Mutating a minibinder against a YybH family protein

The target is a YybH family protein from Azovibrio restrictus.

Target sequence: MNPPAPPLFATPEDAESAFYDAIAKGDLEALMAVWSEDEEVICTHPTGQQLQGLAAIRESWRQVLATTRLQINGNRIAQWQGMLLSVHQIVEHLQVGEEITGPLQATNVFTRGPHGWRLVCRHSSAAAEPTVSEGEHRVLH

Starting binder: HFFLTKKEKKEEKKKKRNKRKKKVIELLIAKYAQIIDDYEASGGSSSDDEEDFRYKISMIKILAKMLLNTDNDREIRWILIEVIFL

Predicted complex (target, then binder):
């Protein structure tokens, strides 16, 4: 039986949705499929822990998903997109069961490669209740 | 139509804080068990594996102590983030 083909992410938004969906499902393989295999990759957790490379990222997310039914509810507040690069600023809230914490501020960086868009860099940090939630209402409405 | 007095709002916040605290304790216990299991599965022979294990156990102890000594909901919410990503 052949391994499944890598998923195709036609837009950076599709890759980003796949990232959050994989976390919500606890699906480590789907999560790792969002990350680029062809470039250096970096993930920084809100704790300040910086993970370089696919092996470190996989192991950290394996541990997170093994102990936590985690949902990350993100709202994209800014996007800078070129032909081969897309940079997203996200305000995130973390949900574990009935408990909600955050907000976090996240930057997700995507590049376009042979199988579409892939995540190359994610940086997240805890923040006070951001003006972005209020600005989001004003900007989007 | 439903509304709360100042006293009832304070008690509701305390109940939510205590519920969050209980959830964080549950996650700390789950993380502790995971750290033990992962270390035993690795064989524990390399100095990097032992240092990582010791660091994580130390962080569990610190986070548990902080949790038991705080009634500040902001601190409890931050501890929850630390536990999730430990």
């Amino acid at each position: 039986m052949n391994p499944p083909a890598p998923p195709l992410f036609a837009t950076p938004e599709d890759a980003e949705s796949a990232f959050y969906d994989a976390i919500a499902k606890g699906d480590l393989e789907a999560l790792m499929a969002v990350w680029s295999e062809d470039e250096e990759v970096i993930c920084t957790h809100p704790t300040g822990q910086q993970l370089q490379g696919l092996a470190a990222i996989r192991e950290s997310w394996r541990q997170v998903l093994a102990t936590t039914r985690l949902q990350i509810n993100g709202n994209r507040i800014a996007q800078w997109q070129g032909m081969l690069l897309s940079v997203h600023q996200i305000v995130e809230h973390l949900q574990v069961g009935e408990e909600i914490t955050g907000p976090l501020q996240a930057t997700n960086v995507f590049t376009r490669g042979p199988h579409g868009w892939r995540l190359v860099c994610r940086h997240s940090s805890a923040a006070a209740e951001p003006t972005v939630s209020e600005g989001e209402h004003r900007v989007l409405h | 139509h439903f509304f709360l007095t100042k006293k009832e709002k304070k008690e509701e916040k305390k109940k939510k804080r205590n519920k969050r605290k209980k959830k964080v304790i549950e996650l700390l216990i789950a993380k502790y068990a995971q750290i033990i299991d992962d270390y035993e599965a690795s064989g524990g022979s390399s100095s990097d594996d032992e240092e990582d294990f010791r660091y994580k156990i130390s962080m569990i102890k610190i986070l548990a102590k902080m949790l038991l000594n705080t009634d500040n909901d902001r601190e409890i919410r931050w501890i929850l983030i630390e536990v999730i990503f430990l």

All structures and binding effects described here come from computation, not experiment.

The starting binder is the first parent, the design each mutant is built from and compared with until a better one appears. The first mutant carries K9R, K23E, K65E and L80M. Binder K23 lies against target V96 and E99, L80 touches target T101, and K9 and K65 make no lasting contact. It is predicted to bind more weakly. M80 adds a contact with V96, but E23 loses that residue and sits beside E99, where like charges may repel.

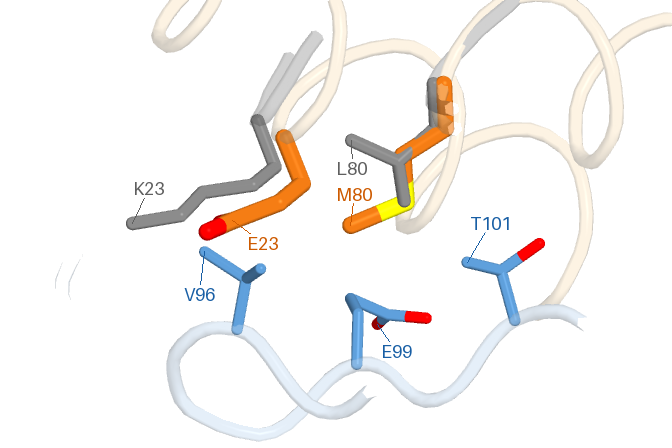
L80M and K23E near target V96, E99 and T101, with old side chains gray, new ones orange and target residues blue. Here and below, any dashes link polar atoms that lie close in one sampled model; the discussion ignores those that don't recur across predictions.

Next come K56N and I84M. Binder K56 hydrogen-bonds to target Q63, and I84 nestles against target L70 and V96. Predicted affinity falls. M84 keeps those neighbors and adds T68, while N56 loses touch with the target. The missing hydrogen bond or methionine's greater flexibility could be responsible.

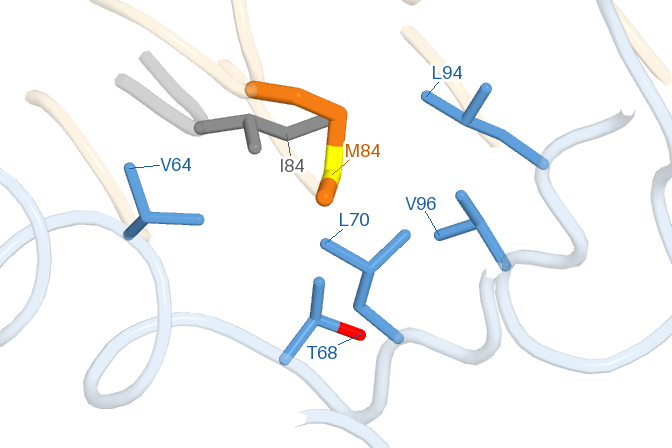
I84M among target V64, T68, L70, L94 and V96.

Another mutant combines K31E, Q34E, E82K and F85R. Binder K31 and Q34 touch target T67, and Q34 also hydrogen-bonds to the Q63 backbone. Binder E82 meets target T47, while F85 sits among H45, P46, W61 and V64. Predicted affinity drops sharply, and no reliable bound structure emerges. Putting a charge into the largely nonpolar site of F85 is a plausible cause, though it is not tested alone.

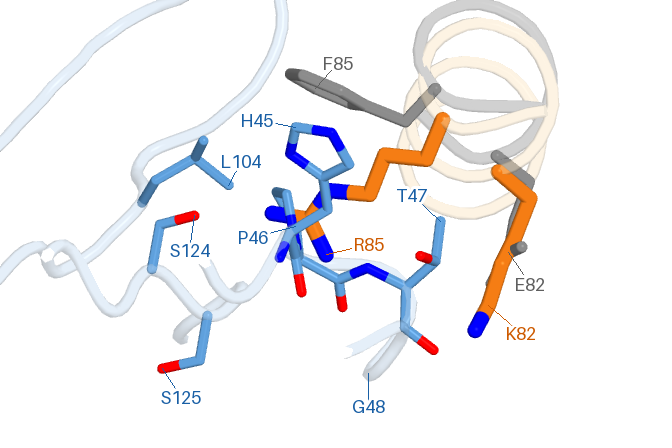
F85R and E82K, overlaid on the parent, near target H45, P46 and T47.

A30V and R77M follow. Binder A30 touches target T67, and R77 lies along target T101, hydrogen-bonding to it and to the G102 backbone. Predicted binding is about the same. V30 still meets T67, and M77 rests on T101 and G102 without the hydrogen bonds, which suggests they are dispensable or offset by small shifts elsewhere.

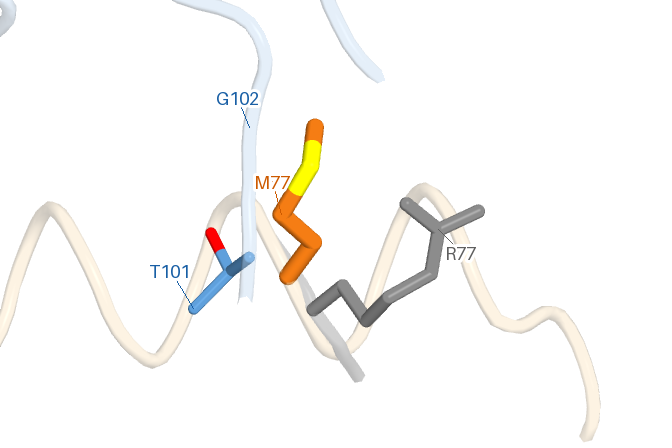
R77M beside target T101 and G102.

K23N and Q34S shorten two residues in the binder's first helix, removing the lysine that meets target V96 and E99 and the glutamine that meets Q63 and T67. Predicted affinity hardly moves. N23 hydrogen-bonds to E99, S34 only grazes T67, and binder L27 settles against target T68. These gains may balance the losses.

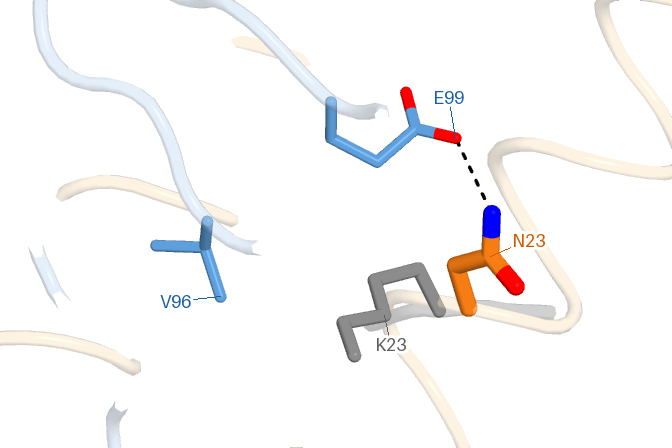
K23N beside target V96 and E99.

D38P is paired with L86Q. Binder D38 forms a salt bridge with target R62 but lies near the like-charged E59, and L86 just brushes target Q63. The mutant is predicted to bind far more weakly. Q86 still brushes Q63, P38 makes no lasting contact, and binder K56 loses its hydrogen bond to Q63. Proline lacks the backbone NH a helix needs, so it may distort the first helix.

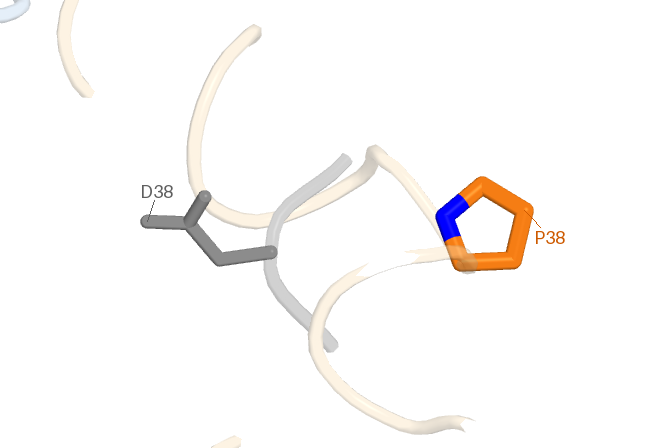
D38P, with no target residue close enough to be drawn.

The next mutations are K19H, K56N, L80S and I81N. Binder K19 pairs with target E98 and K56 with Q63, while L80 and I81 cover target T101, with I81 also touching P46. The combination is predicted to impair binding severely and yields no dependable complex. Losing nonpolar surface from the binder's third helix probably hurts, perhaps compounded by the loss of the lysines.

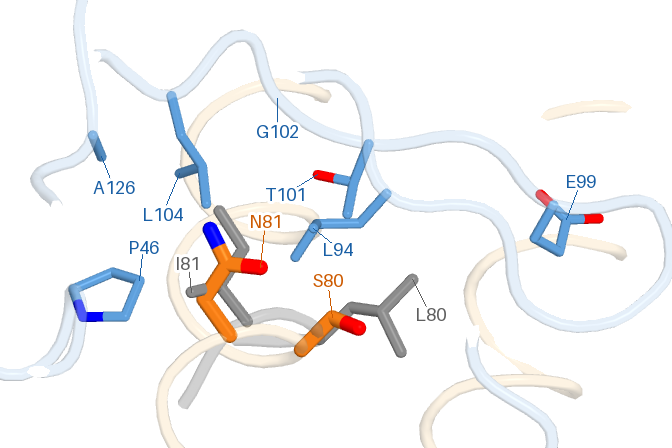
I81N and L80S, overlaid on the parent, near target P46, T101 and L104.

L27E, A30K, R77K and F85I come together. Binder L27 skims target T67, T68 and V96, A30 touches T67, R77 bonds to T101 and G102, and F85 occupies the site by W61. Predicted affinity falls steeply, leaving the binder's placement uncertain. Isoleucine is hydrophobic but may fill that site poorly, and the new charges at 27 and 30 could also interfere.

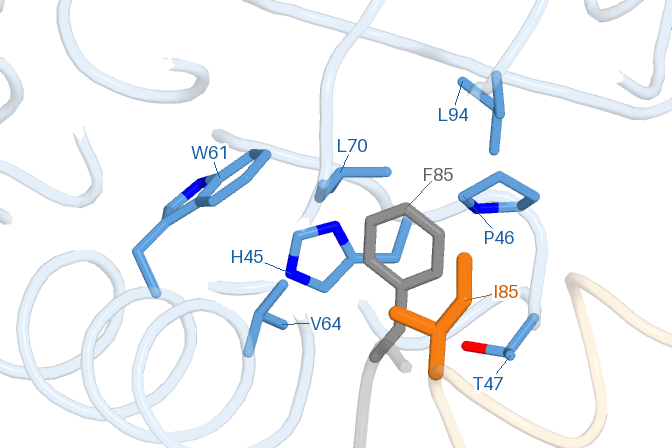
F85I among target H45, P46, W61 and V64.

F85M and L86A change only the binder's tip, where F85 contacts target H45, P46, W61 and V64 and L86 grazes Q63. This mutant is predicted to bind much more weakly, with no trustworthy bound arrangement. Since L86 makes so little contact, the likelier cause is that a flexible methionine cannot stand in for the flat aromatic ring.

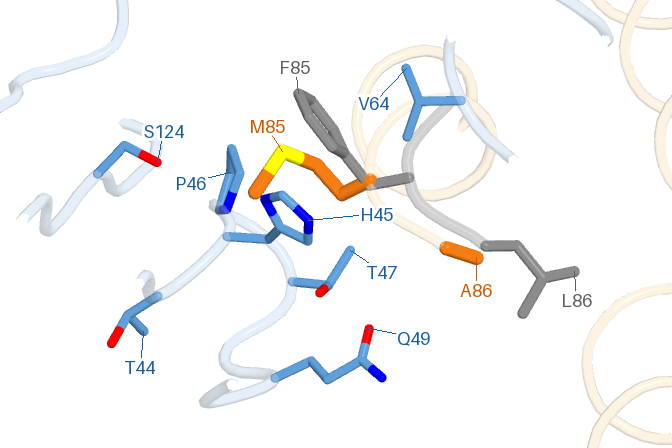
F85M and L86A, overlaid on the parent, near target H45, P46 and V64.

R20K is combined with I84N. Binder R20 makes a salt bridge with target E99, and I84 touches target L70 and V96. Predicted affinity plunges, and the model cannot place the binder with confidence. Lysine preserves the charge at 20, so suspicion falls on the polar asparagine facing a hydrophobic patch.

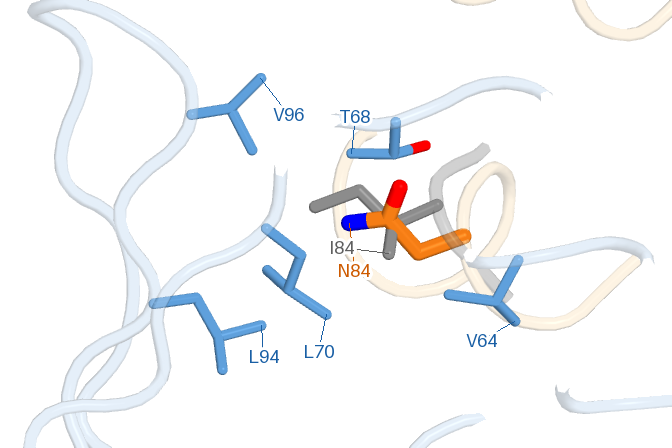
I84N, overlaid on the parent, near target L70, L94 and V96.

Next are R20A, D38I, N72D and R74Y. Binder R20 and D38 form salt bridges with target E99 and R62, respectively, while N72 and R74 have no lasting contacts. Predicted affinity rises, and this mutant becomes the parent, carrying all four mutations forward. Y74 lies against target E129 and P130, I38 meets Q63, and binder I81 now reaches L104. A20 only skims E99, and D72 sits near the like-charged E129. The added packing, perhaps with relief of repulsion from target E59, seems to outweigh the lost salt bridges, but no single mutation can be credited.

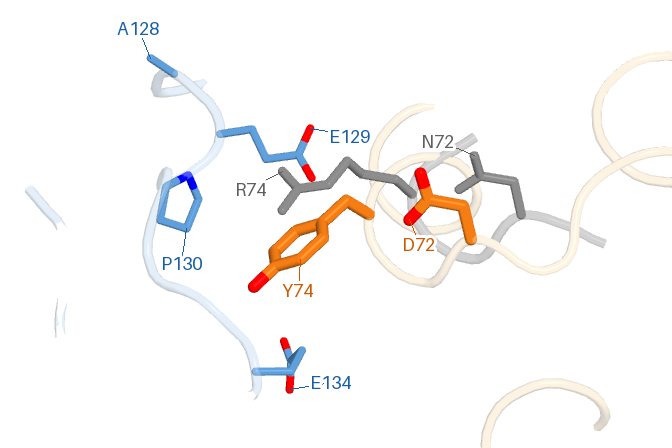
R74Y and N72D near target A128, E129 and P130.

K19R and Y32V are made in this parent. Binder K19 forms a salt bridge with target E98, and Y32 has no lasting target contact. Predicted binding is essentially unchanged. V32 also stays clear, and R19 leaves E98 and merely brushes E99, suggesting that this salt bridge contributes little.

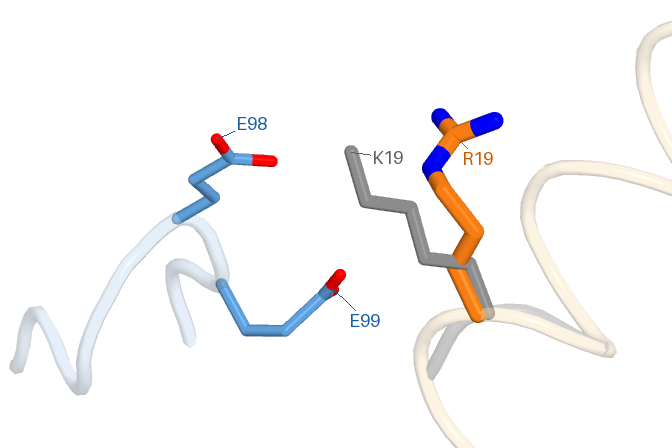
K19R near target E98 and E99.

W78L and L80M alter the binder's third helix, where W78 touches target A126 and L80 touches T101. The pair is predicted to improve binding, and both are kept in the new parent. L78 only grazes A126, while M80 spans E99 and T101. Binder Y74 gains contact with target A128 and a hydrogen bond to the E129 backbone, and L27 meets V96, although I81 leaves T101. Removing the bulky tryptophan may let the helix settle differently. L80M also appeared in the first mutant, so its own contribution is unclear.

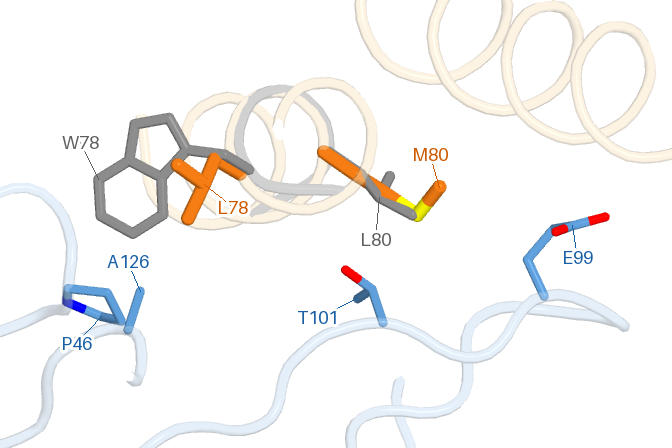
L80M and W78L near target E99, T101 and A126.

K23R, M80R, E82L and F85L follow. Binder K23 touches target V96 and E99, M80 touches E99 and T101, E82 meets T47, and F85 now contacts L94 as well as its earlier neighbors. The mutant is predicted to bind far more weakly and has no convincing bound structure. As with the other replacements of F85, losing the ring is a likely cause, though the accompanying mutations may contribute.

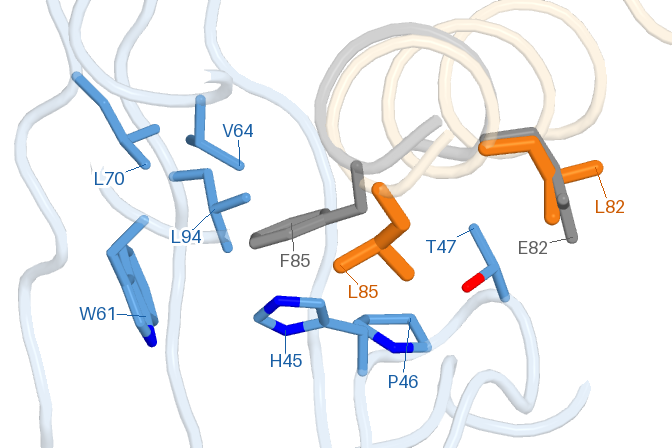
F85L and E82L, overlaid on the parent, near target H45, T47 and W61.

Y74L is paired with M80N. Binder Y74 lies on target A128 and E129 and hydrogen-bonds to the backbone of A127 and E129, while M80 covers E99 and T101. Predicted affinity falls sharply. Both new residues make only glancing contact, and the binder's first helix loses contacts with target V96 and T67. Leucine has no hydroxyl and asparagine is short and polar, so both changes may loosen the fit.

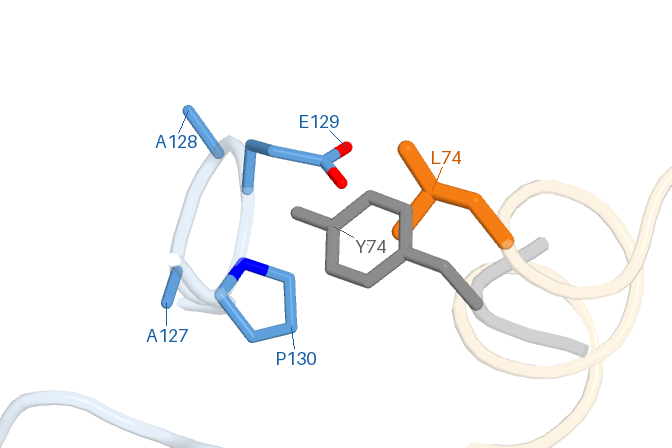
Y74L beside target A127, A128, E129 and P130.

Another mutant carries K23M, I38Q, D52I and Y74R. Binder K23 touches target V96 and E99, I38 touches Q63, D52 has no lasting contact, and Y74 bonds to the backbone around A128. These mutations are predicted to impair binding. M23 keeps the lysine's neighbors, Q38 hydrogen-bonds to E59 and Q63, and binder R74 and R77 form salt bridges with E129. Such exposed polar contacts compete with water and may not repay the lost tyrosine and isoleucine interactions.

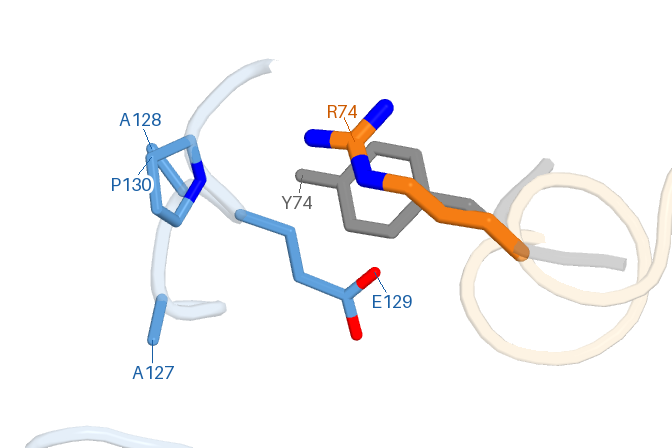
Y74R beside target A127, A128, E129 and P130.

L27A, L78I, I81E and E82L are tested together. Binder L27 touches target V96, L78 skims A126, I81 rests on P46 and L104, and E82 meets T47. Predicted affinity drops greatly, with no reliable complex. A charge at 81 facing nonpolar residues is a reasonable suspect, alongside the reduced packing at 27.

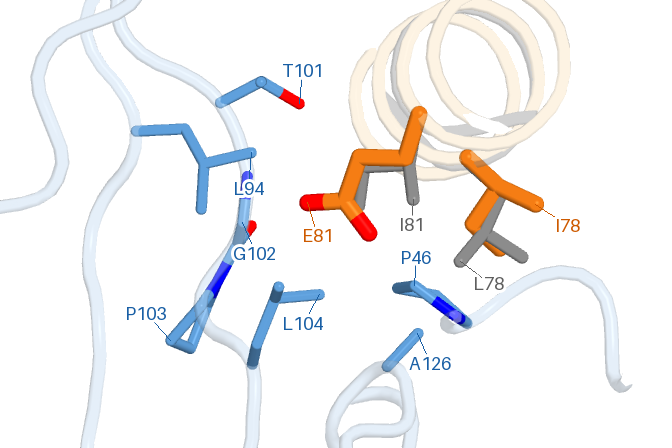
L78I and I81E, overlaid on the parent, near target P46, L104 and A126.

The best design overall is therefore the last parent, carrying R20A, D38I, N72D, R74Y, W78L and L80M. It is predicted to bind more tightly than the starting binder, and its interface is modelled with confidence.

Final binder: HFFLTKKEKKEEKKKKRNKAKKKVIELLIAKYAQIIDIYEASGGSSSDDEEDFRYKISMIKILAKMLLNTDDDYEIRLIMIEVIFL

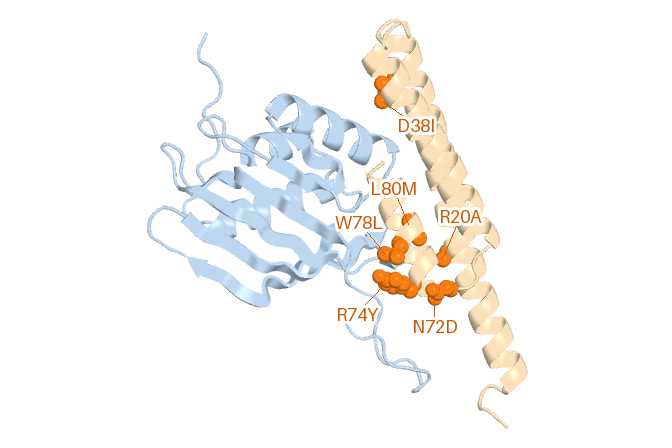
The final complex, with the target pale blue, the binder pale orange and side chains that differ from the start as orange spheres.

The predictions favor a binder that presents a mostly hydrophobic third helix to this target. They point to phenylalanine at binder position 85 for the site formed by target H45, P46, W61, V64 and L94, isoleucine at 81 against P46 and L104, and isoleucine at 84 near T68 and L70. They also favor methionine or leucine at 80 over T101, and tyrosine at 74 to pack and hydrogen-bond along target A127 to E129. Binder L27 against V96, I38 against Q63 and the K56 hydrogen bond to Q63 appear to lend support, and leucine suffices at 78.

The binder's salt bridges at 19 and 20 look expendable, and positions 30, 34 and 77 tolerate some change. The predictions argue against replacing F85, placing polar or charged side chains at 80, 81 or 84, putting a negative charge at 23 beside target E99, or introducing proline at 38. Because every mutant combines mutations, these preferences remain inferences.